Client: What is the target, and where does the binder sit?

Consultant: It is a bacterial VOC family protein, possibly a single domain of it. The site combines helical surface with neighboring loops and strand, mixing hydrophobic and charged side chains.

Client: The target sequence is: MIRGFDHIVLTVSDPEATAAFYDRALGLPMLRQGGRLAMACGSQKINLHRAGAEIVPHAARPTPGGADFCLRASCPLDAVIRRLEEAGVALEMGPVQRSGALGSMQSVYFRDLDGNLVEIADYQGID

The starting binder is a nanobody, numbered sequentially rather than by an antibody scheme: QVQLQESGGGLVQAGGSLRLSCAASGSGIRLLQVGWYRQAPGKEREFVAAIYLNGYTNYADSVKGRFTISRDNAKNTVYLQMNSLKPEDTAVYYCAVIVLTGELGSYWGQGTQVTVSS

Modelled complex:
């Protein structure tokens, strides 16, 4: 019945700066539709709401920095680490072993501009 | 063009205090995120503290309760107040900033030495 996520929404202090950050840090392309911004992420997207000007309907408590989510890497984790370093984004944690939806994985953690926790996971030996 | 100036390092006795500053300069500059990192000789660089665009602060466990990060947006300056300093806090301290000057940019300071004597 359900195939998976289509999109999620982040409520952020500055949607333009946030989209630029994810493009620089992770290579997520910016999508722009009128006055709304999103980031492409594989076959999914991350929509951005400006804090205090959220599009209705929205989360009951739309809070900048309130998100904690994991994205799957499509490349070795070392390449993700190198890109983050080149972008000037320092890790808060990792590489560390974690249990993900598909089994054991390695993860790194960093924070975006509002302090949302972003985990990048690599399933070693699993594509 | 963005330039960073770190200051406030030096030699201090254990139990003492220091206040580090990181001032960003450039036309039309806006600080989005600032972090402090440190590196002791022979060790990897480690996270110390960060202040985010939404004003939230985060600290490494080893410094919680002793260090306070703050920012002054009018001066584009970030501070690290370091109290109750210990010899293990001895390191080169780096500020790392994410800024907007028309485009997004990421910059690291040159480092300032903090030495805590026993």
């Amino acid at each position: 019945m359900i195939r998976g996520f289509d999109h999620i929404v982040l409520t952020v202090s500055d949607p333009e700066a946030t989209a630029a950050f994810y493009d620089r840090a992770l290579g997520l392309p910016m999508l722009r539709q009128g006055g709304r911004l999103a980031m492409a992420c594989g076959s999914q997207k991350i929509n951005l709401h400006r804090a205090g000007a959220e599009i209705v309907p929205h989360a009951a408590r739309p809070t900048p920095g309130g998100a904690d989510f994991c994205l799957r890497a499509s490349c070795p984790l070392d390449a993700v680490i190198r890109r983050l370093e080149e972008a000037g984004v320092a890790l808060e944690m990792g590489p560390v072993q974690r249990s993900g939806a598909l089994g054991s994985m390695q993860s790194v953690y960093f924070r975006d501009l509002d302090g949302n926790l972003v985990e990048i996971a690599d399933y070693q030996g699993i594509d | 063009q963005v330039q960073l100036q770190e200051s406030g390092g030096g030699l201090v006795q254990a139990g003492g205090s220091l206040r580090l500053s990181c001032a960003a300069s450039g036309s039309g500059i806006r600080l989005l995120q600032v972090g402090w990192y440190r590196q002791a000789p022979g060790k990897e660089r480690e996270f110390v503290a960060a202040i985010y665009l939404n004003g939230y602060t985060n600290y490494a466990d080893s410094v919680k309760g002793r260090f306070t990060i703050s920012r002054d947006n009018a001066k584009n300056t970030v501070y690290l107040q370091m109290n109750s300093l210990k010899p293990e806090d001895t390191a080169v301290y780096y500020c790392a900033v994410i800024v907007l000057t028309g485009e997004l940019g990421s910059y690291w300071g040159q480092g300032t030495q903090v030495t805590v004597s026993s």

Consultant: All structures and outcomes here are computed predictions, and real binding may differ. Each round mutates the best design so far, called the parent.

Client: We begin with L53G/N58D/S106V. In CDR2, L53 lies against target S13 and L113, and N58 hydrogen-bonds to target E92. In CDR3, S106 bonds to the target backbone at A87 and G88.

Consultant: The calculation strongly disfavors this, finding no reliable pose. Lost packing, an acid facing E92 and a missing hydroxyl could each contribute.

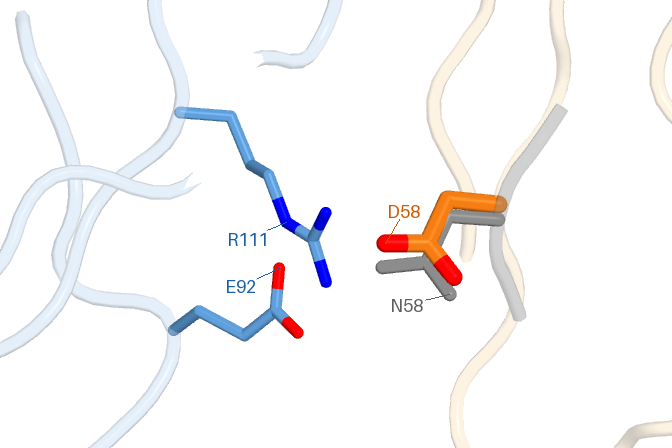
N58D overlaid on the parent's pose near target E92 and R111, with the old side chain gray, the new one orange and target residues blue. In every panel, a dashed line is a polar contact in that particular model; the discussion ignores those that don't recur across predictions.

Client: What about Y52L/N58D? Y52 in CDR2 covers target R111, L113, D114 and G115, while N58 bonds to E92.

Consultant: It is predicted to bind far worse, with no trustworthy placement. Leucine may cover less than the ring does, but the acid at 58 is also a suspect.

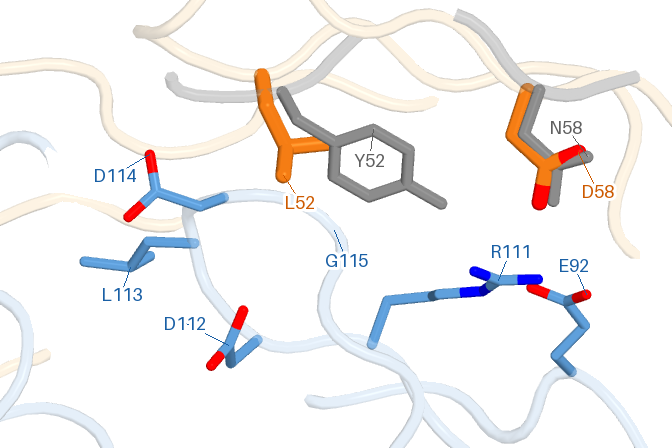
Y52L/N58D overlaid on the parent's pose, with target E92 and R111 through G115.

Client: And L104Y/G105E in CDR3? L104 rests on target A20, F21 and R24, and G105 grazes R24.

Consultant: Predicted binding is about unchanged, so the parent stays. Y104 keeps those neighbors and bonds to the backbone of target A87, while E105 finds no steady partner. The patch apparently accommodates a ring.

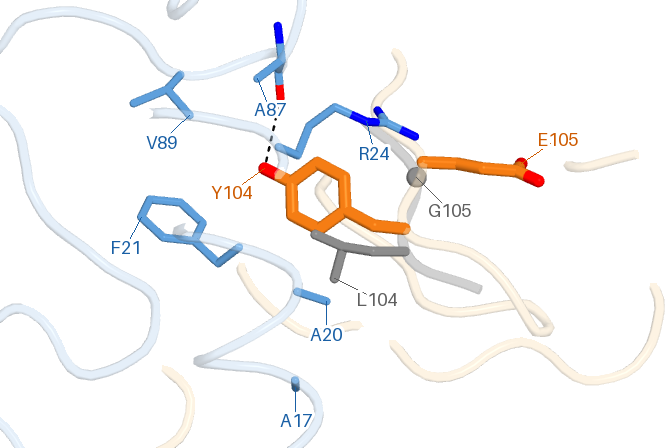
L104Y/G105E beside target A20, F21, R24 and A87.

Client: How does R30N/Y52R/N58Y fare? R30 in CDR1 forms a salt bridge with target D14, Y52 covers the R111 to G115 stretch, and N58 bonds to E92.

Consultant: It is predicted to diminish binding sharply, and the pose is uncertain. Losing the salt bridge or placing arginine beside target R111 might be responsible.

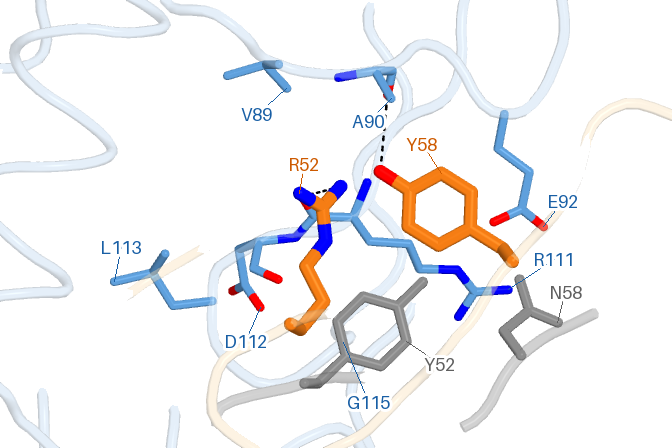
Y52R/N58Y near target E92, R111, L113 and G115.

Client: Take L104A alone, shortening the leucine on target A20, F21 and R24.

Consultant: This is heavily disfavored by the calculation, which yields no dependable complex. Since tyrosine is tolerated, the likely problem is that a methyl group covers too little of this hydrophobic patch.

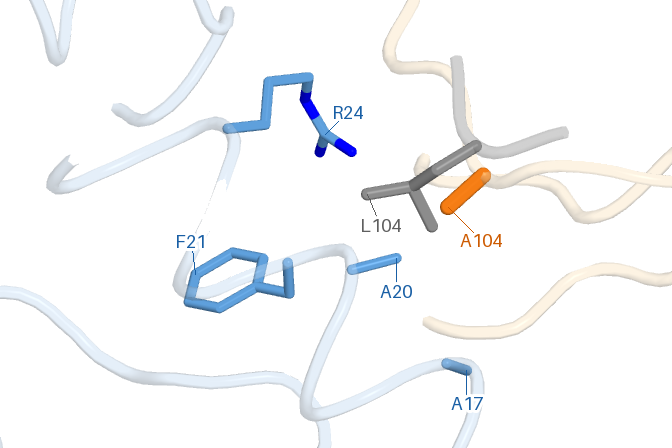
L104A facing target A17, A20, F21 and R24.

Client: What of N54S/N58K? N54 in CDR2 bonds to the backbone of target P64 and D114, and N58 to E92.

Consultant: The pair is predicted to bind far better and becomes the parent. S54 nestles against P64 and D114, hydrogen-bonding with the latter, and K58 forms a salt bridge with E92. Framework Y37 lets go of target A90. Charge pairing and a snug serine plausibly help, though their shares cannot be separated.

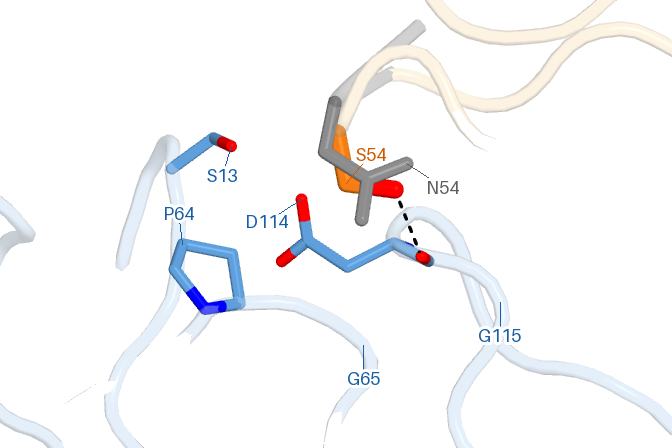
N54S beside target P64, G65 and D114.

Client: Consider L53S/I98R. L53 touches target S13 and L113, and I98 in CDR3 leans on target F21 and L113.

Consultant: Predicted binding is greatly diminished, with no credible pose. Both mutations put polar groups against a greasy patch, which probably suits it poorly.

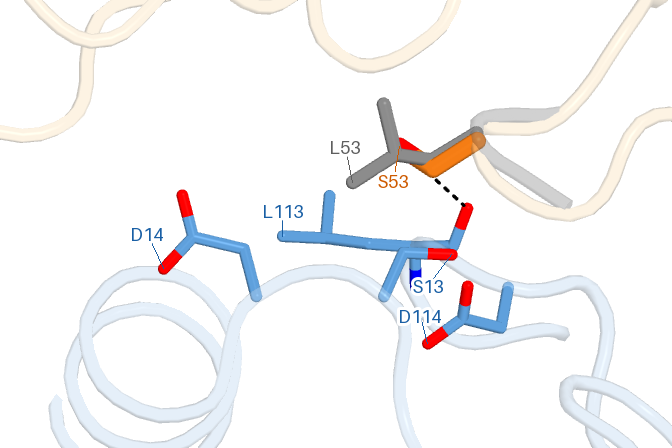
L53S near target S13, D14, L113 and D114.

Client: And R30I/L32K in CDR1? R30 pairs with target D14, and L32 contacts target A17 and L113.

Consultant: The calculation disfavors it by a wide margin and cannot place it reliably. It removes a charge opposite an acid and adds one against hydrophobic surface, and either could be costly.

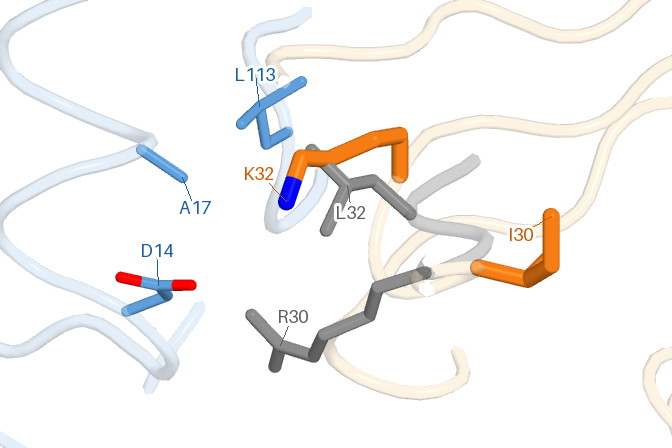
R30I/L32K with target D14, A17 and L113.

Client: What happens with K58A/S106D? K58 has its salt bridge to target E92, and S106 bonds to the backbone of target A87.

Consultant: It is predicted to bind much worse. A58 has no steady contact, D106 merely rests on target G88, and binder Q33 loses its bond to the backbone of target D112. Those missing polar links are a likely cause.

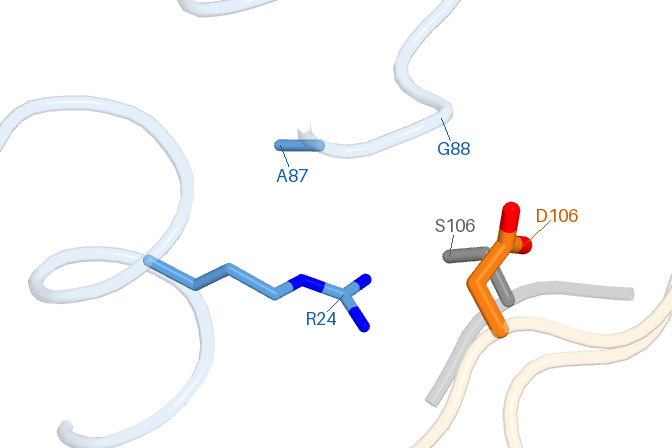
S106D near target R24, A87 and G88.

Client: How about Y56F/I98W/G102T? Y56 in CDR2 lies on target R111, I98 meets F21 and L113, and G102 in CDR3 has no regular partner.

Consultant: The calculation favors this set, and all three mutations carry forward. W98 keeps F21 and L113 and extends to target R24, G88 and V89. F56 only brushes target R111 and D114, T102 remains unengaged, and binder Q33 loses its D112 bond. The indole's wider coverage is a plausible explanation, but it is not tested alone.

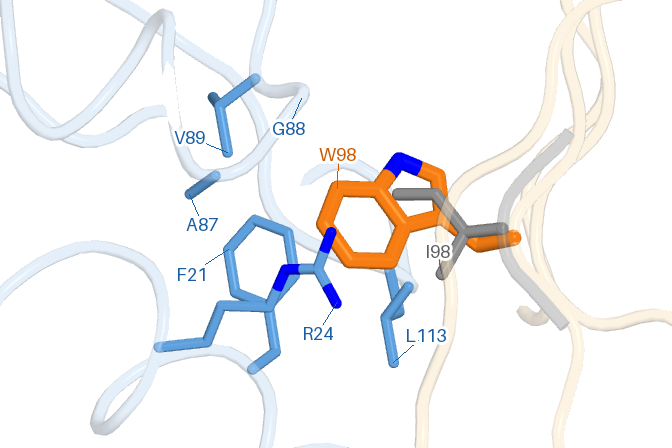
I98W among target F21, R24, G88, V89 and L113.

Client: What does L53M/L104M do? L53 touches target S13 and shares a backbone hydrogen bond with L113, while L104 sits on target A20 and F21 and bonds to R24.

Consultant: The calculation is essentially indifferent, and the parent remains. Both methionines preserve those contacts, with M53 also packing against L113 and M104 against target A17 and R24. Similar hydrophobic bulk seems to serve equally well.

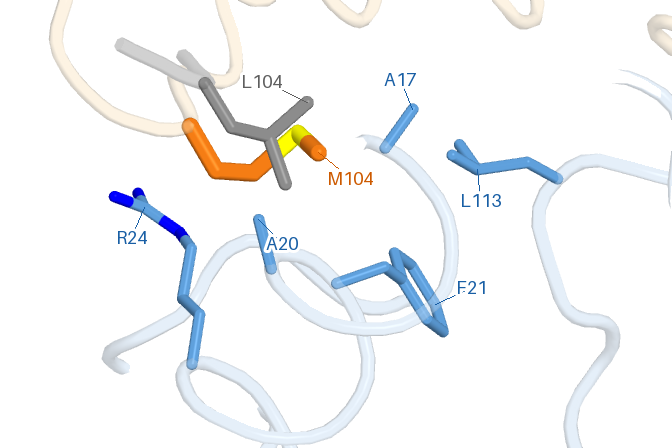
L104M against target A17, A20, F21 and R24.

Client: And S54K/L104W/G105W? S54 fits against target P64 and D114, L104 covers A20 and F21, and G105 skims R24.

Consultant: These are predicted to diminish binding severely, leaving no convincing pose. All three add bulk, so crowding is possible, though its location is unclear.

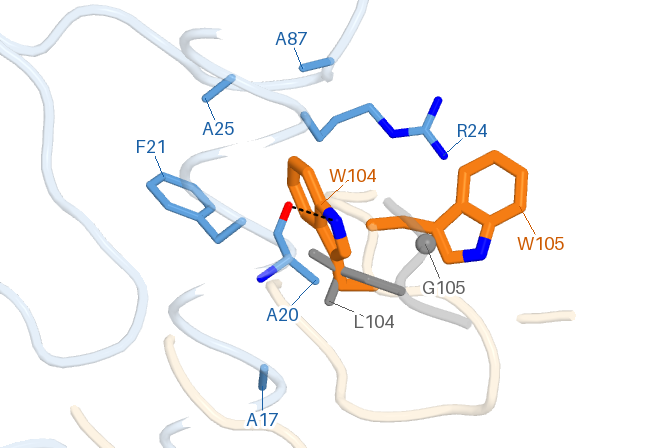
L104W/G105W near target A20, F21, R24 and A87.

Client: Consider S54Y/K58Y/S106L. S54 adjoins target P64 and D114, K58 contacts E92, and S106 lightly touches R24, A87 and G88.

Consultant: This variant is predicted to bind far worse, and its placement is unresolved. Tyrosine may not fit the serine's niche, and position 58 loses its positive charge.

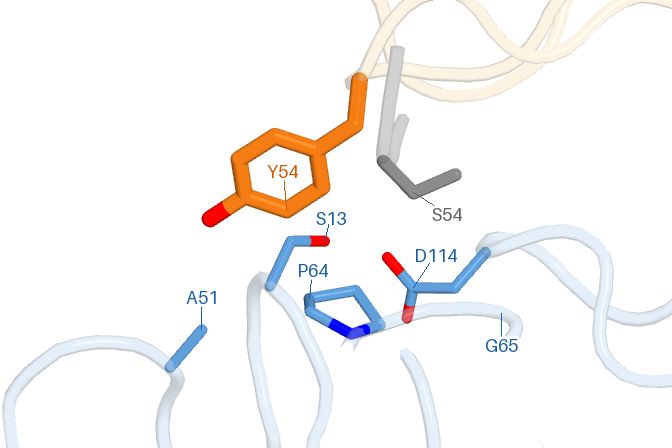
S54Y near target S13, P64, G65 and D114.

Client: What about G105P alone, where the glycine hardly reaches target R24?

Consultant: It is strongly disfavored by the calculation, with no secure pose. Lost contacts don't explain that. Since glutamate is tolerated, proline's rigid backbone and missing amide hydrogen may distort CDR3.

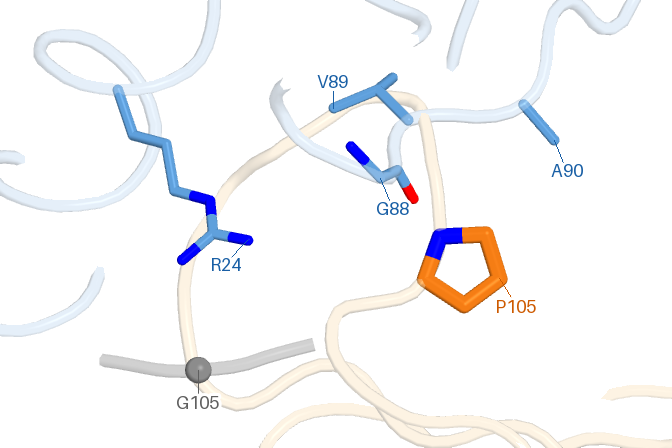
G105P overlaid on the parent's pose near target R24, G88, V89 and A90.

Client: How does Q33N/K58E fare? Q33 in CDR1 lies against target L113, and K58 against E92.

Consultant: Predicted binding is much worse, and no reliable complex emerges. Repulsion between E58 and target E92 would fit the earlier aspartate variants, although shortening Q33 may matter too.

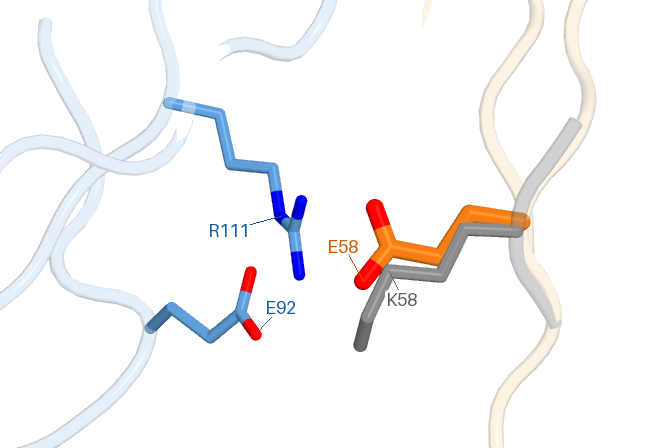
K58E overlaid on the parent's pose beside target E92 and R111.

Client: And L100F? This CDR3 leucine only grazes target D14.

Consultant: It is predicted to boost binding and joins the parent. F100 settles on target E16 and A17, and binder L53 gains packing against target L113 and D114. The ring probably reaches helical surface that leucine misses.

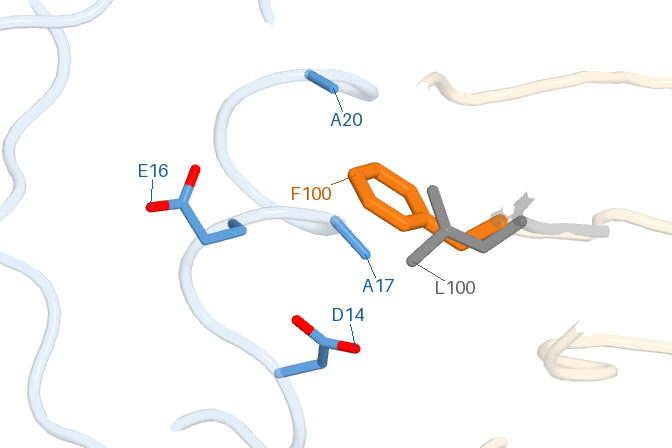
L100F with target D14, E16, A17 and A20.

Client: What about G105K, replacing the glycine that skims target R24?

Consultant: Predicted binding holds roughly steady, so the parent stands. K105 also just brushes R24, while binder S106 gains a hydrogen bond to it. With either charge tolerated, this side chain likely contributes little.

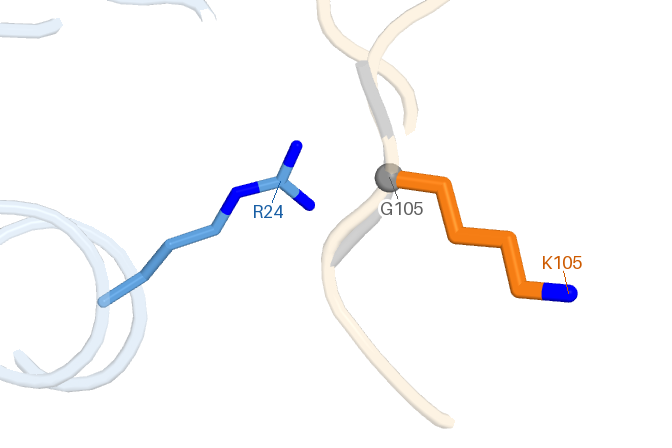
G105K beside target R24.

Client: And L104I/G105A? L104 rests on target A20 and F21, with G105 at the edge of R24.

Consultant: It is predicted to bind about as well and is not carried forward. I104 keeps both contacts and adds packing and a backbone hydrogen bond with R24, while A105 stays peripheral. Isoleucine apparently supplies enough bulk.

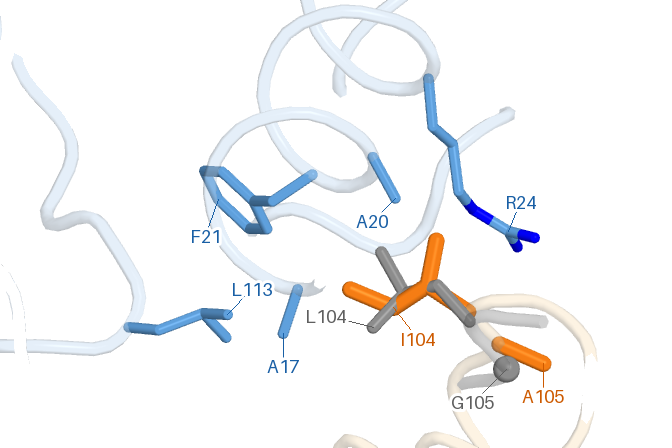
L104I/G105A near target A17, A20, F21 and R24.

Client: Which design is best overall?

Consultant: The one carrying N54S/Y56F/N58K/I98W/L100F/G102T, which has a confidently modeled interface and is predicted to bind far better than the start: QVQLQESGGGLVQAGGSLRLSCAASGSGIRLLQVGWYRQAPGKEREFVAAIYLSGFTKYADSVKGRFTISRDNAKNTVYLQMNSLKPEDTAVYYCAVWVFTTELGSYWGQGTQVTVSS

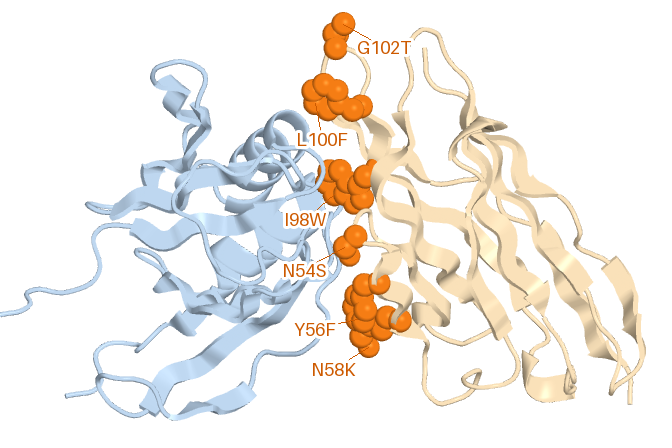
The final complex, with the target pale blue, the binder pale orange and side chains that differ from the start as orange spheres.

Client: So what does this target want from a binder?

Consultant: The predictions favor hydrophobic coverage of target A17, A20, F21 and L113. On the binder, that means tryptophan at 98, phenylalanine at 100, leucine at 32, and leucine or methionine at 53. Position 104 needs bulk, with leucine, isoleucine, methionine and tyrosine all serving.

Around that core, they favor binder Y52 over target R111 to G115, a small serine at 54 against target D114, and positive residues at 30 and 58 facing target D14 and E92. Support for most of these choices comes from combined mutations, so it is less certain than for F100 or bulk at 104.

The clearest things to avoid are alanine at 104 and proline at 105. Acids at 58, large residues at 54 and charges on the hydrophobic patch also appear only in disfavored combinations.